# Side-chain edits in a nanobody against a RelE/ParE family toxin

The target is a bacterial type II toxin-antitoxin system RelE/ParE family toxin.

Target sequence: MSLRLRITRRAAAQIETAAAWWMQHRPLAPHAFTDDLEAAFDLLLRQPGAGTPIANVPLVGVRRLNLGRIRYYLYYRAQQKELVVLALWHTSRRGLPPL

Starting nanobody, numbered sequentially along the chain: EVQLLESGGGEVQPGGSLRLSCAASGFTILIDYMSWYRQAPGKQREWVSTIIYSGSTYYAESVKGRFTISRDNAKNTLYLQMSSLRAEDTAVYYCAAIRAPEEEPDIEDESEYDYWGQGTLVTVKP

Backbone model:
Amino acid sequence: MSLRLRITRRAAAQIETAAAWWMQHRPLAPHAFTDDLEAAFDLLLRQPGAGTPIANVPLVGVRRLNLGRIRYYLYYRAQQKELVVLALWHTSRRGLPPL
Amino acid sequence: EVQLLESGGGEVQPGGSLRLSCAASGFTILIDYMSWYRQAPGKQREWVSTIIYSGSTYYAESVKGRFTISRDNAKNTLYLQMSSLRAEDTAVYYCAAIRAPEEEPDIEDESEYDYWGQGTLVTVKP
């Protein structure tokens, strides 16, 4: 209850693109993307330390959560009573998203 | 294309109940602020209720305890459960969305909203 969810403009765009892709290419599992992303937000608001710390980035406190069923990493940081969602990045992509 | 489509309006007796639905397409409501507004004949459109992506809900004082906003993110649908309806609740009810705001928006300011539905009429008979 102490953290407020904030989503950067870049992350919001990535989420919208991923949601659209999922609807087009995974019609037999129409709820999986939304269910898993919602569950991730719920988990991180209660337990912001659940993800894996990410080194080698300029921002301090960046972590990522593996959303294995939908094959995305969710990048975020917890700071000043906020949980800030930084990126949604397909697990098959090399390297880190722009943060 | 983005679309918000309300349904569930109709005629009801005082003290009755109705459930409104708003089906969203062209975007996911998961990360958005979703609101209900209403406009009675001859009146300005007024804010009724908001649900945000964290699950927090907000209500106009005139409807607290009688109306419940909820959502089903998997169905991309917003709901308004209305109970203990009164003649003053007669209005066209609109669904509206603020897309993924980075800063806390003023939910009672219509200019903050990116999308609006066409509305569904609720009539509470005398």

Every structure and outcome here reflects a computer prediction of the interface, not a laboratory measurement.

## Variant 1: T28H + L30V

Will T28H + L30V let the binder engage the target more strongly?

Result: No, less strongly, by the prediction. In the starting design's CDR1, T28 rests against target A19, and L30 against L37 and E38 on a target helix. The variant cannot be placed on the target with confidence. A bulky histidine may fit poorly, or a shorter valine may fall short of the helix, but the pair does not separate these effects. The start remains the working design.

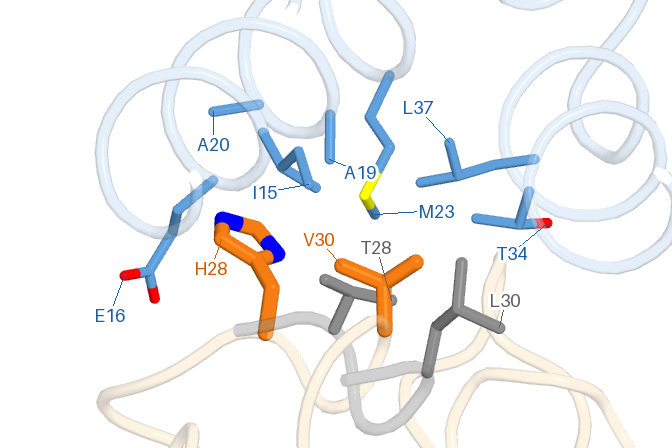
T28H + L30V near target A19 and L37, with old side chains gray, new ones orange and target residues blue. Throughout, dashed lines are the polar contacts of just the one model drawn; a bond that most other predictions lack is treated as absent in the text.

## Variant 2: R99H

Is the R99H variant a better binder, a worse binder, or equivalent?

Result: A worse binder, as modelled. R99 in CDR3 forms a salt bridge with target E16, and with histidine there no reliable binding position emerges. Histidine is shorter and mostly uncharged, so the cost plausibly comes from removing a positive charge near E16, which also has the binder's acidic D32 close by. R99 stays.

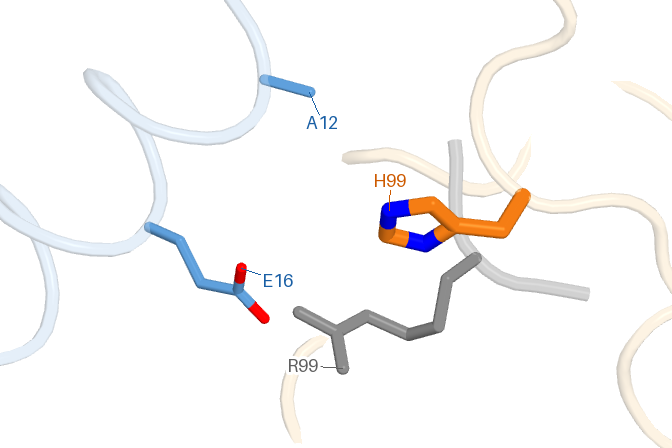
R99H beside target A12 and E16.

## Variant 3: I52S + S54D

Is I52S + S54D neutral as far as binding goes?

Result: No, it is predicted to be detrimental. Both positions lie in CDR2, where I52 has no consistent contact with the target and S54 only grazes target L45. With both edited, the binder's placement becomes uncertain. Such sparse contacts do not explain the loss, and the pair is dropped.

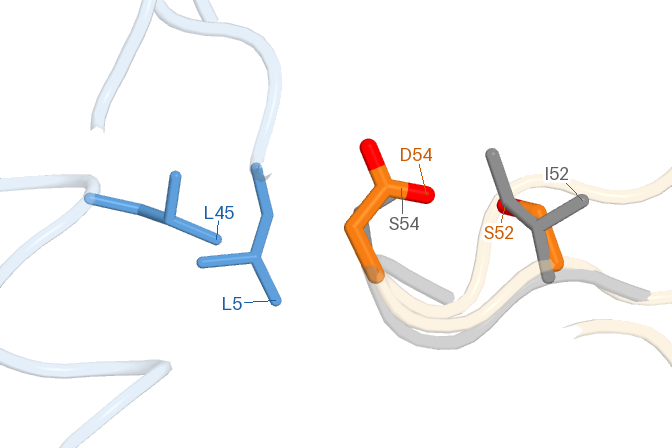
I52S + S54D, overlaid on the working design's pose, with target L5 and L45.

## Variant 4: S54D

Is S54D alone a help, a hindrance, or neither for binding?

Result: A hindrance, in the prediction. Replacing the serine that brushes target L45 is enough to leave the complex poorly defined. An extra negative charge may be unwelcome in this version of the binder, though one faint contact cannot establish that. The working design is unchanged.

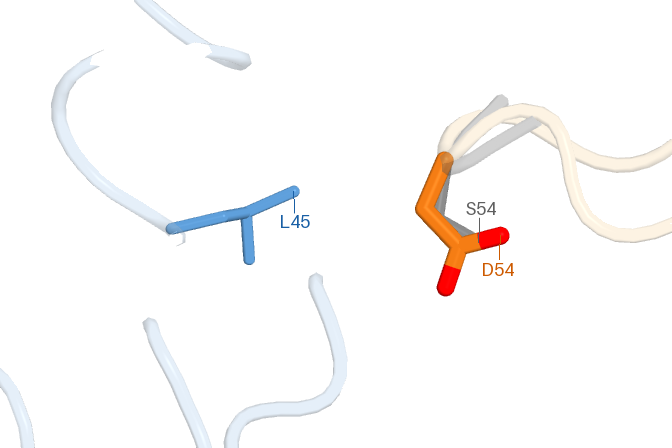
S54D, overlaid on the working design's pose, near target L45.

## Variant 5: D32N + S54D

What is the call on D32N + S54D: keep, cut, or indifferent?

Result: Keep; predicted binding improves. D32 in CDR1 holds a negative charge close to another, target E16. Asparagine has nearly the same shape without the charge, and it touches E16 lightly. Binder I31 now packs against E16 too, while D54 skims target L45 as serine did.

S54D alone does worse, so the gain points to D32N, probably through relief of charge repulsion. The salt bridge from binder R99 to E16 disappears, so it seems dispensable here. Both edits enter the working design.

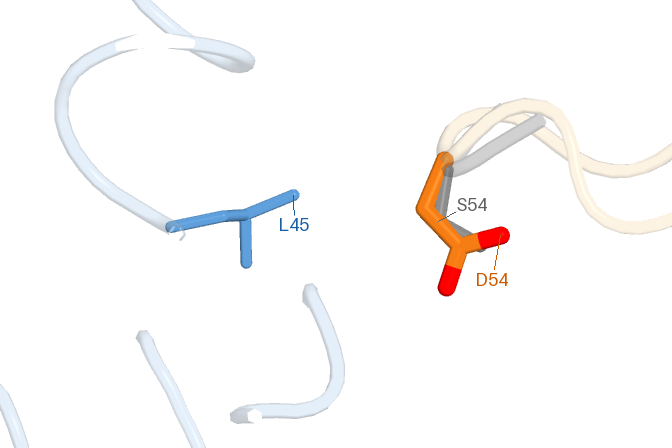
The S54D edit of this pair, beside target L45.

## Variant 6: E102D

After E102D, does the binder hold the target more or less avidly?

Result: Apparently neither; computed binding looks about the same. E102 in CDR3 lies against target T8 and R9 and hydrogen-bonds to the R9 backbone. The shorter aspartate keeps those R9 contacts and loses T8, while adding a salt bridge with R9 and a backbone hydrogen bond to target R6. The gains and the loss may offset each other. E102 stays.

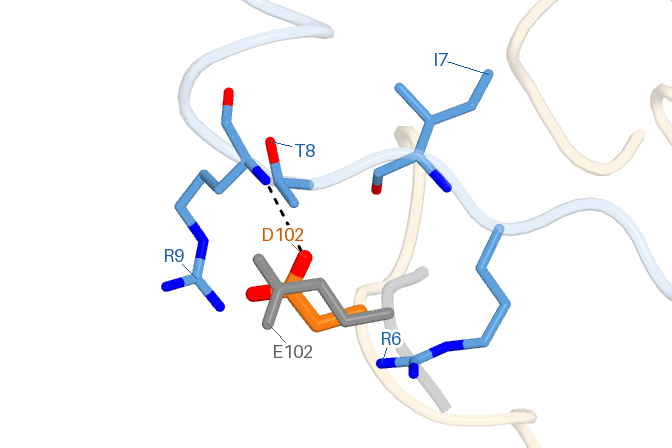
E102D alongside target R6, I7, T8 and R9.

## Variant 7: Y53I

Will Y53I let the binder engage the target more strongly?

Result: Yes, far more strongly, as predicted. Y53 in CDR2 sits against target L5 and hydrogen-bonds to its backbone. Isoleucine gives up that bond but packs against both L5 and I7 on the target's strand. A compact, branched hydrocarbon probably fits these nonpolar side chains better than a long ring with a polar tip. Y53I joins the working design.

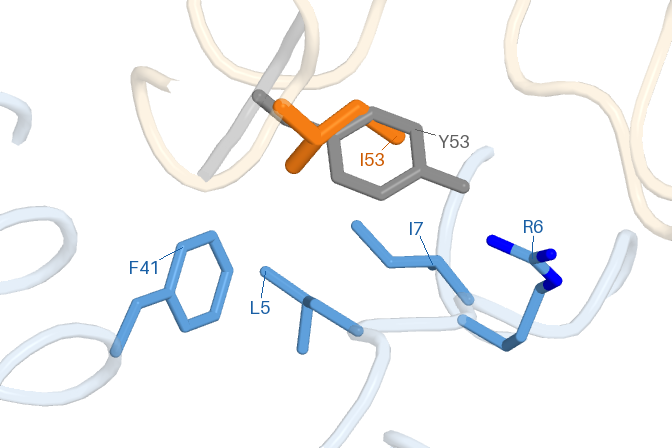
Y53I with target L5, R6, I7 and F41.

## Variant 8: E102D

With I53 in place, does E102D make a better binder, a worse binder, or an equivalent one?

Result: Roughly equivalent, in the model. This time aspartate only rests against target R9, without glutamate's contact with T8 or its hydrogen bond to the R9 backbone. Two different sets of aspartate contacts give the same flat outcome, which suggests that the length of an acidic side chain matters little here. The edit is not carried forward.

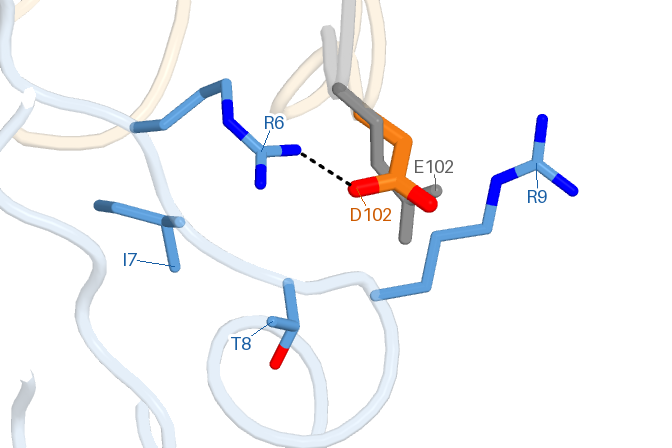
E102D next to the target segment from R6 to R9.

## Variant 9: D54F

Is D54F a neutral change for binding?

Result: No, it is predicted to be highly detrimental. D54 in CDR2 only brushes target L3, L5 and L45. Phenylalanine presses against target L5, F41, D42 and L45, and binder R99 regains its salt bridge with target E16.

However, binder L30 and I31 both lose target F41, and binder I53 loses target I7. The large ring seems to make its own contacts by displacing more valuable ones. D54 stays.

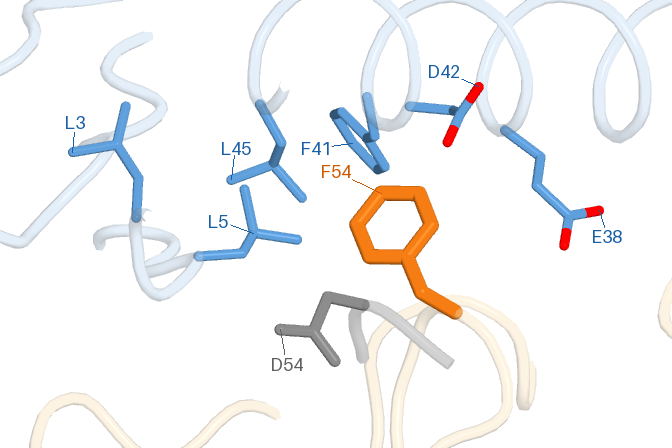
D54F among target L3, L5, E38, F41, D42 and L45.

## Variant 10: F27R

What is the verdict on F27R: a help, a hindrance, or neither?

Result: A major hindrance to predicted binding. F27 in CDR1 makes only glancing contact with target E16, yet the arginine variant finds no dependable position on the target. Phenylalanine here often packs into a nanobody's own fold, so the edit may unsettle the loop carrying L30 and I31. It is dropped.

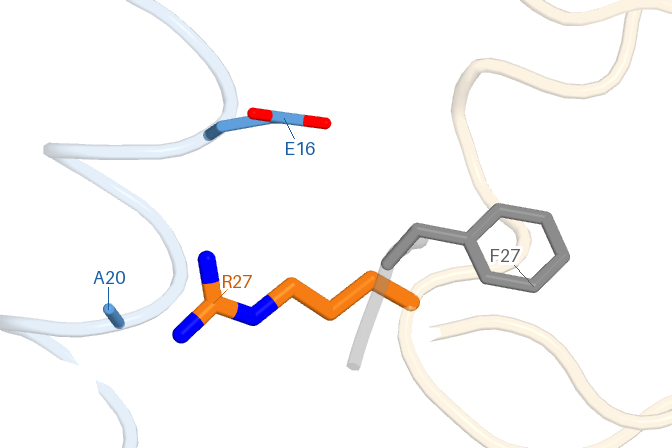
F27R near target E16 and A20.

## Variant 11: F27H

Keep, cut, or indifferent: which applies to F27H?

Result: Cut; modelled binding worsens greatly. Again the binder cannot be docked with confidence, which the faint contact between F27 and target E16 does not explain. Histidine retains a ring but is smaller and more polar, suggesting that a ring alone is not enough. F27 stays.

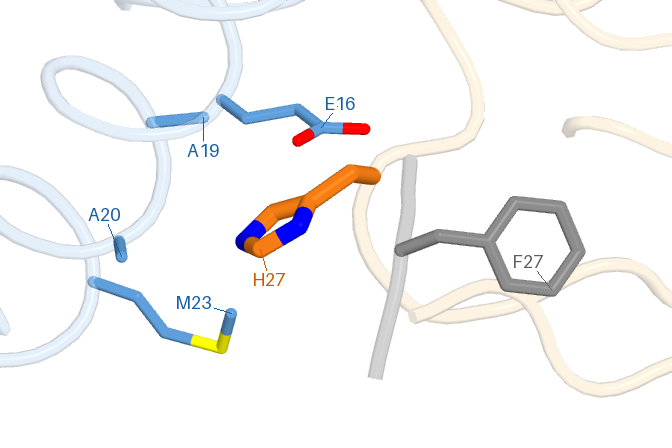
F27H with target E16, A19, A20 and M23.

## Variant 12: I31V

After I31V, does the binder bind more or less avidly?

Result: Much less avidly, the prediction suggests. Binder I31 in CDR1 reaches target I7, A12, I15, E16 and F41, spanning strand and helix residues. Valine, one carbon smaller, retains only I7 and I15, and binder L30 also loses target E38. The site appears to need isoleucine's full volume, so the working design keeps it.

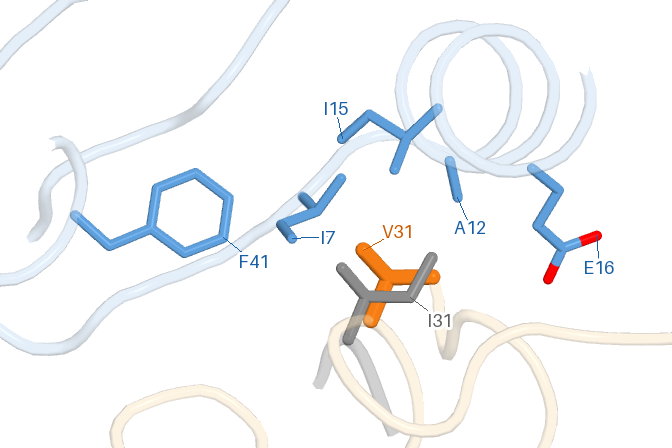
I31V amid target I7, A12, I15, E16 and F41.

## Variant 13: F27K

Will F27K let the binder engage the target more strongly?

Result: No, far less strongly, as computed. Lysine could in principle pair with target E16, which F27 just touches, but no convincing complex forms. Arginine, histidine and lysine all fare badly here, consistent with a need for hydrophobic bulk to support CDR1. F27 is retained.

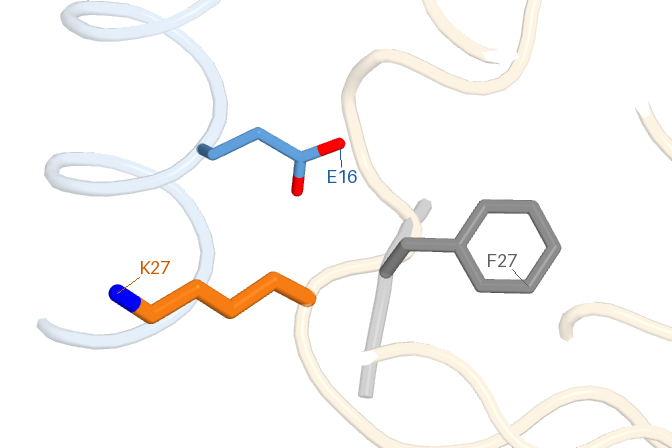
F27K, overlaid on the working design's pose, near target E16.

## Variant 14: E102Q

Does E102Q give a better binder, a worse binder, or an equivalent one?

Result: A better binder, by the prediction. Glutamine keeps glutamate's length and its packing against target T8 and R9, but hydrogen-bonds to the backbone of target I7 instead of R9. Elsewhere, binder Y33 gains a hydrogen bond to target R6, binder I52 meets target R4, and binder I53 reaches target F41.

Unlike a carboxylate, an amide can donate a hydrogen bond, which may help seat the binder along the target's strand. E102Q joins the working design.

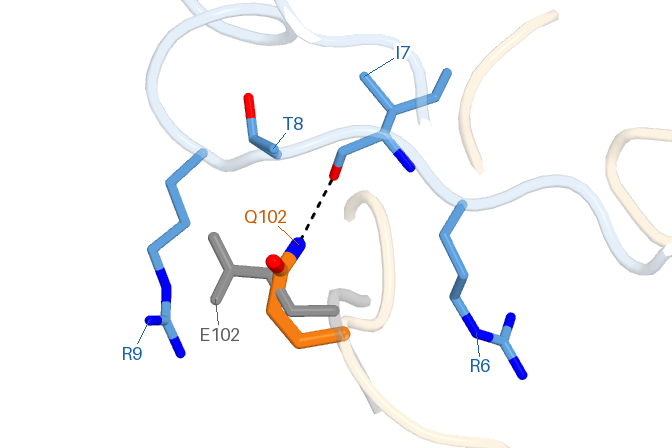
E102Q beside target R6, I7, T8 and R9.

## Variant 15: L30V

Is L30V on its own neutral for binding?

Result: No, it is expected to be severely detrimental. L30 in CDR1 lies against L37, E38 and F41 on a target helix, whereas valine scarcely reaches L37. Binder Y33 and E104 also lose their bonds to target R6, and binder I52 loses target R4. Leucine's reach probably helps position the whole binder. This may account for part of variant 1's loss, though it says nothing about T28H. L30 stays.

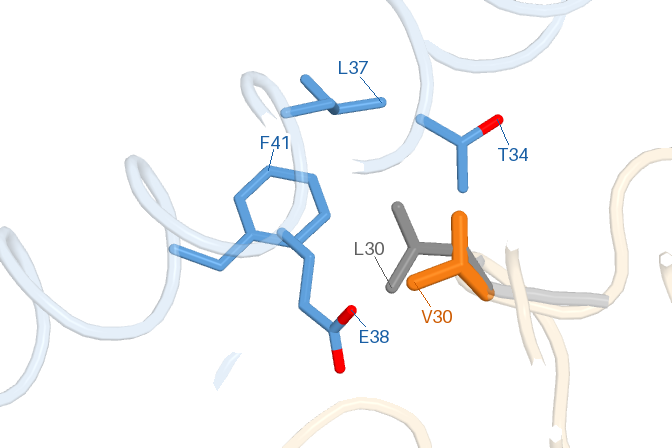
L30V facing target T34, L37, E38 and F41.

## Variant 16: T28S

Is T28S a help, a hindrance, or neither?

Result: A large hindrance, as modelled. T28 in CDR1 makes a backbone hydrogen bond to target E16. Serine keeps it and adds a side-chain hydrogen bond to E16, while binder N73 gains packing against target E38.

Across the interface, though, binder Y33 and E104 let go of target R6, and binder I53 loses target F41. Threonine's methyl group may hold the loop in a shape that lets those contacts form together. T28 stays.

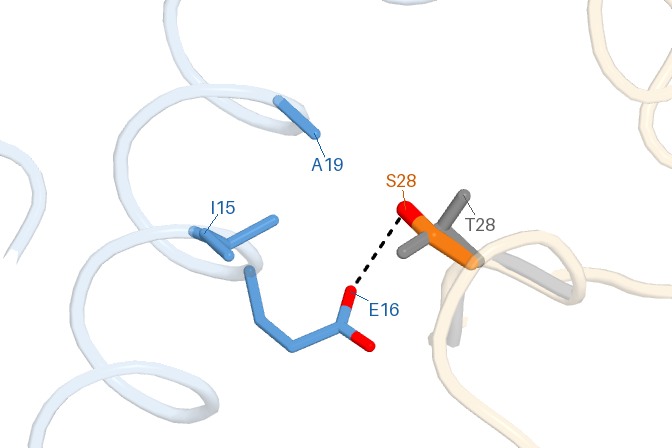
T28S near target I15, E16 and A19.

## The resulting design

The best design overall carries D32N + Y53I + S54D + E102Q. It is predicted to bind far better than the start, with a confidently modelled interface.

Final sequence: EVQLLESGGGEVQPGGSLRLSCAASGFTILINYMSWYRQAPGKQREWVSTIIIDGSTYYAESVKGRFTISRDNAKNTLYLQMSSLRAEDTAVYYCAAIRAPQEEPDIEDESEYDYWGQGTLVTVKP

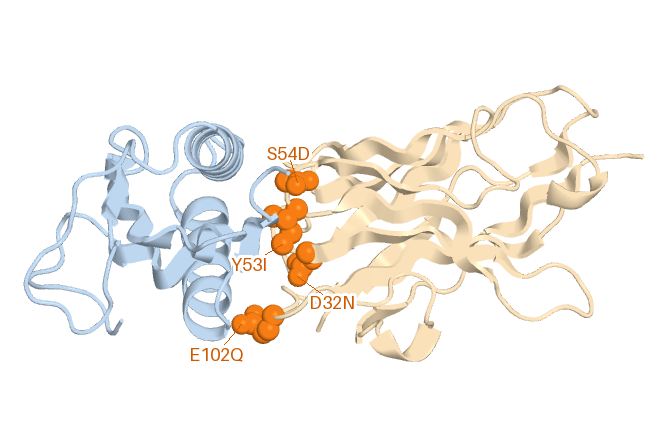
The whole final complex, with the target pale blue, the binder pale orange and the side chains that differ from the start as orange spheres.

## What this target wants from a binder

The predictions favor a closely fitted aliphatic core at binder positions 30, 31 and 53, all meeting target F41. Leucine at 30 also covers target L37 and E38, isoleucine at 31 fills the space among target I7, A12, I15 and E16, and isoleucine at 53 covers target L5 and I7.

Around that core, they favor neutral amides over acids at two binder positions: asparagine at 32, near target E16, and glutamine at 102, along target I7 to R9. An acid does find partners at binder E104, which pairs with target R4 and R6, alongside binder I52 and Y33. Framework residues N73 and A74 meet target E38 and H31. None of these supporting positions is tested alone, and binder D54 is carried along without evidence that it helps.

The predictions argue against shortening binder L30 or I31 to valine, trimming T28 to serine, replacing F27 with a basic or polar residue, or putting a bulky phenylalanine at 54. They also favor arginine over histidine at 99, at least in the starting design. A new contact appears worth having only when the core packing survives it.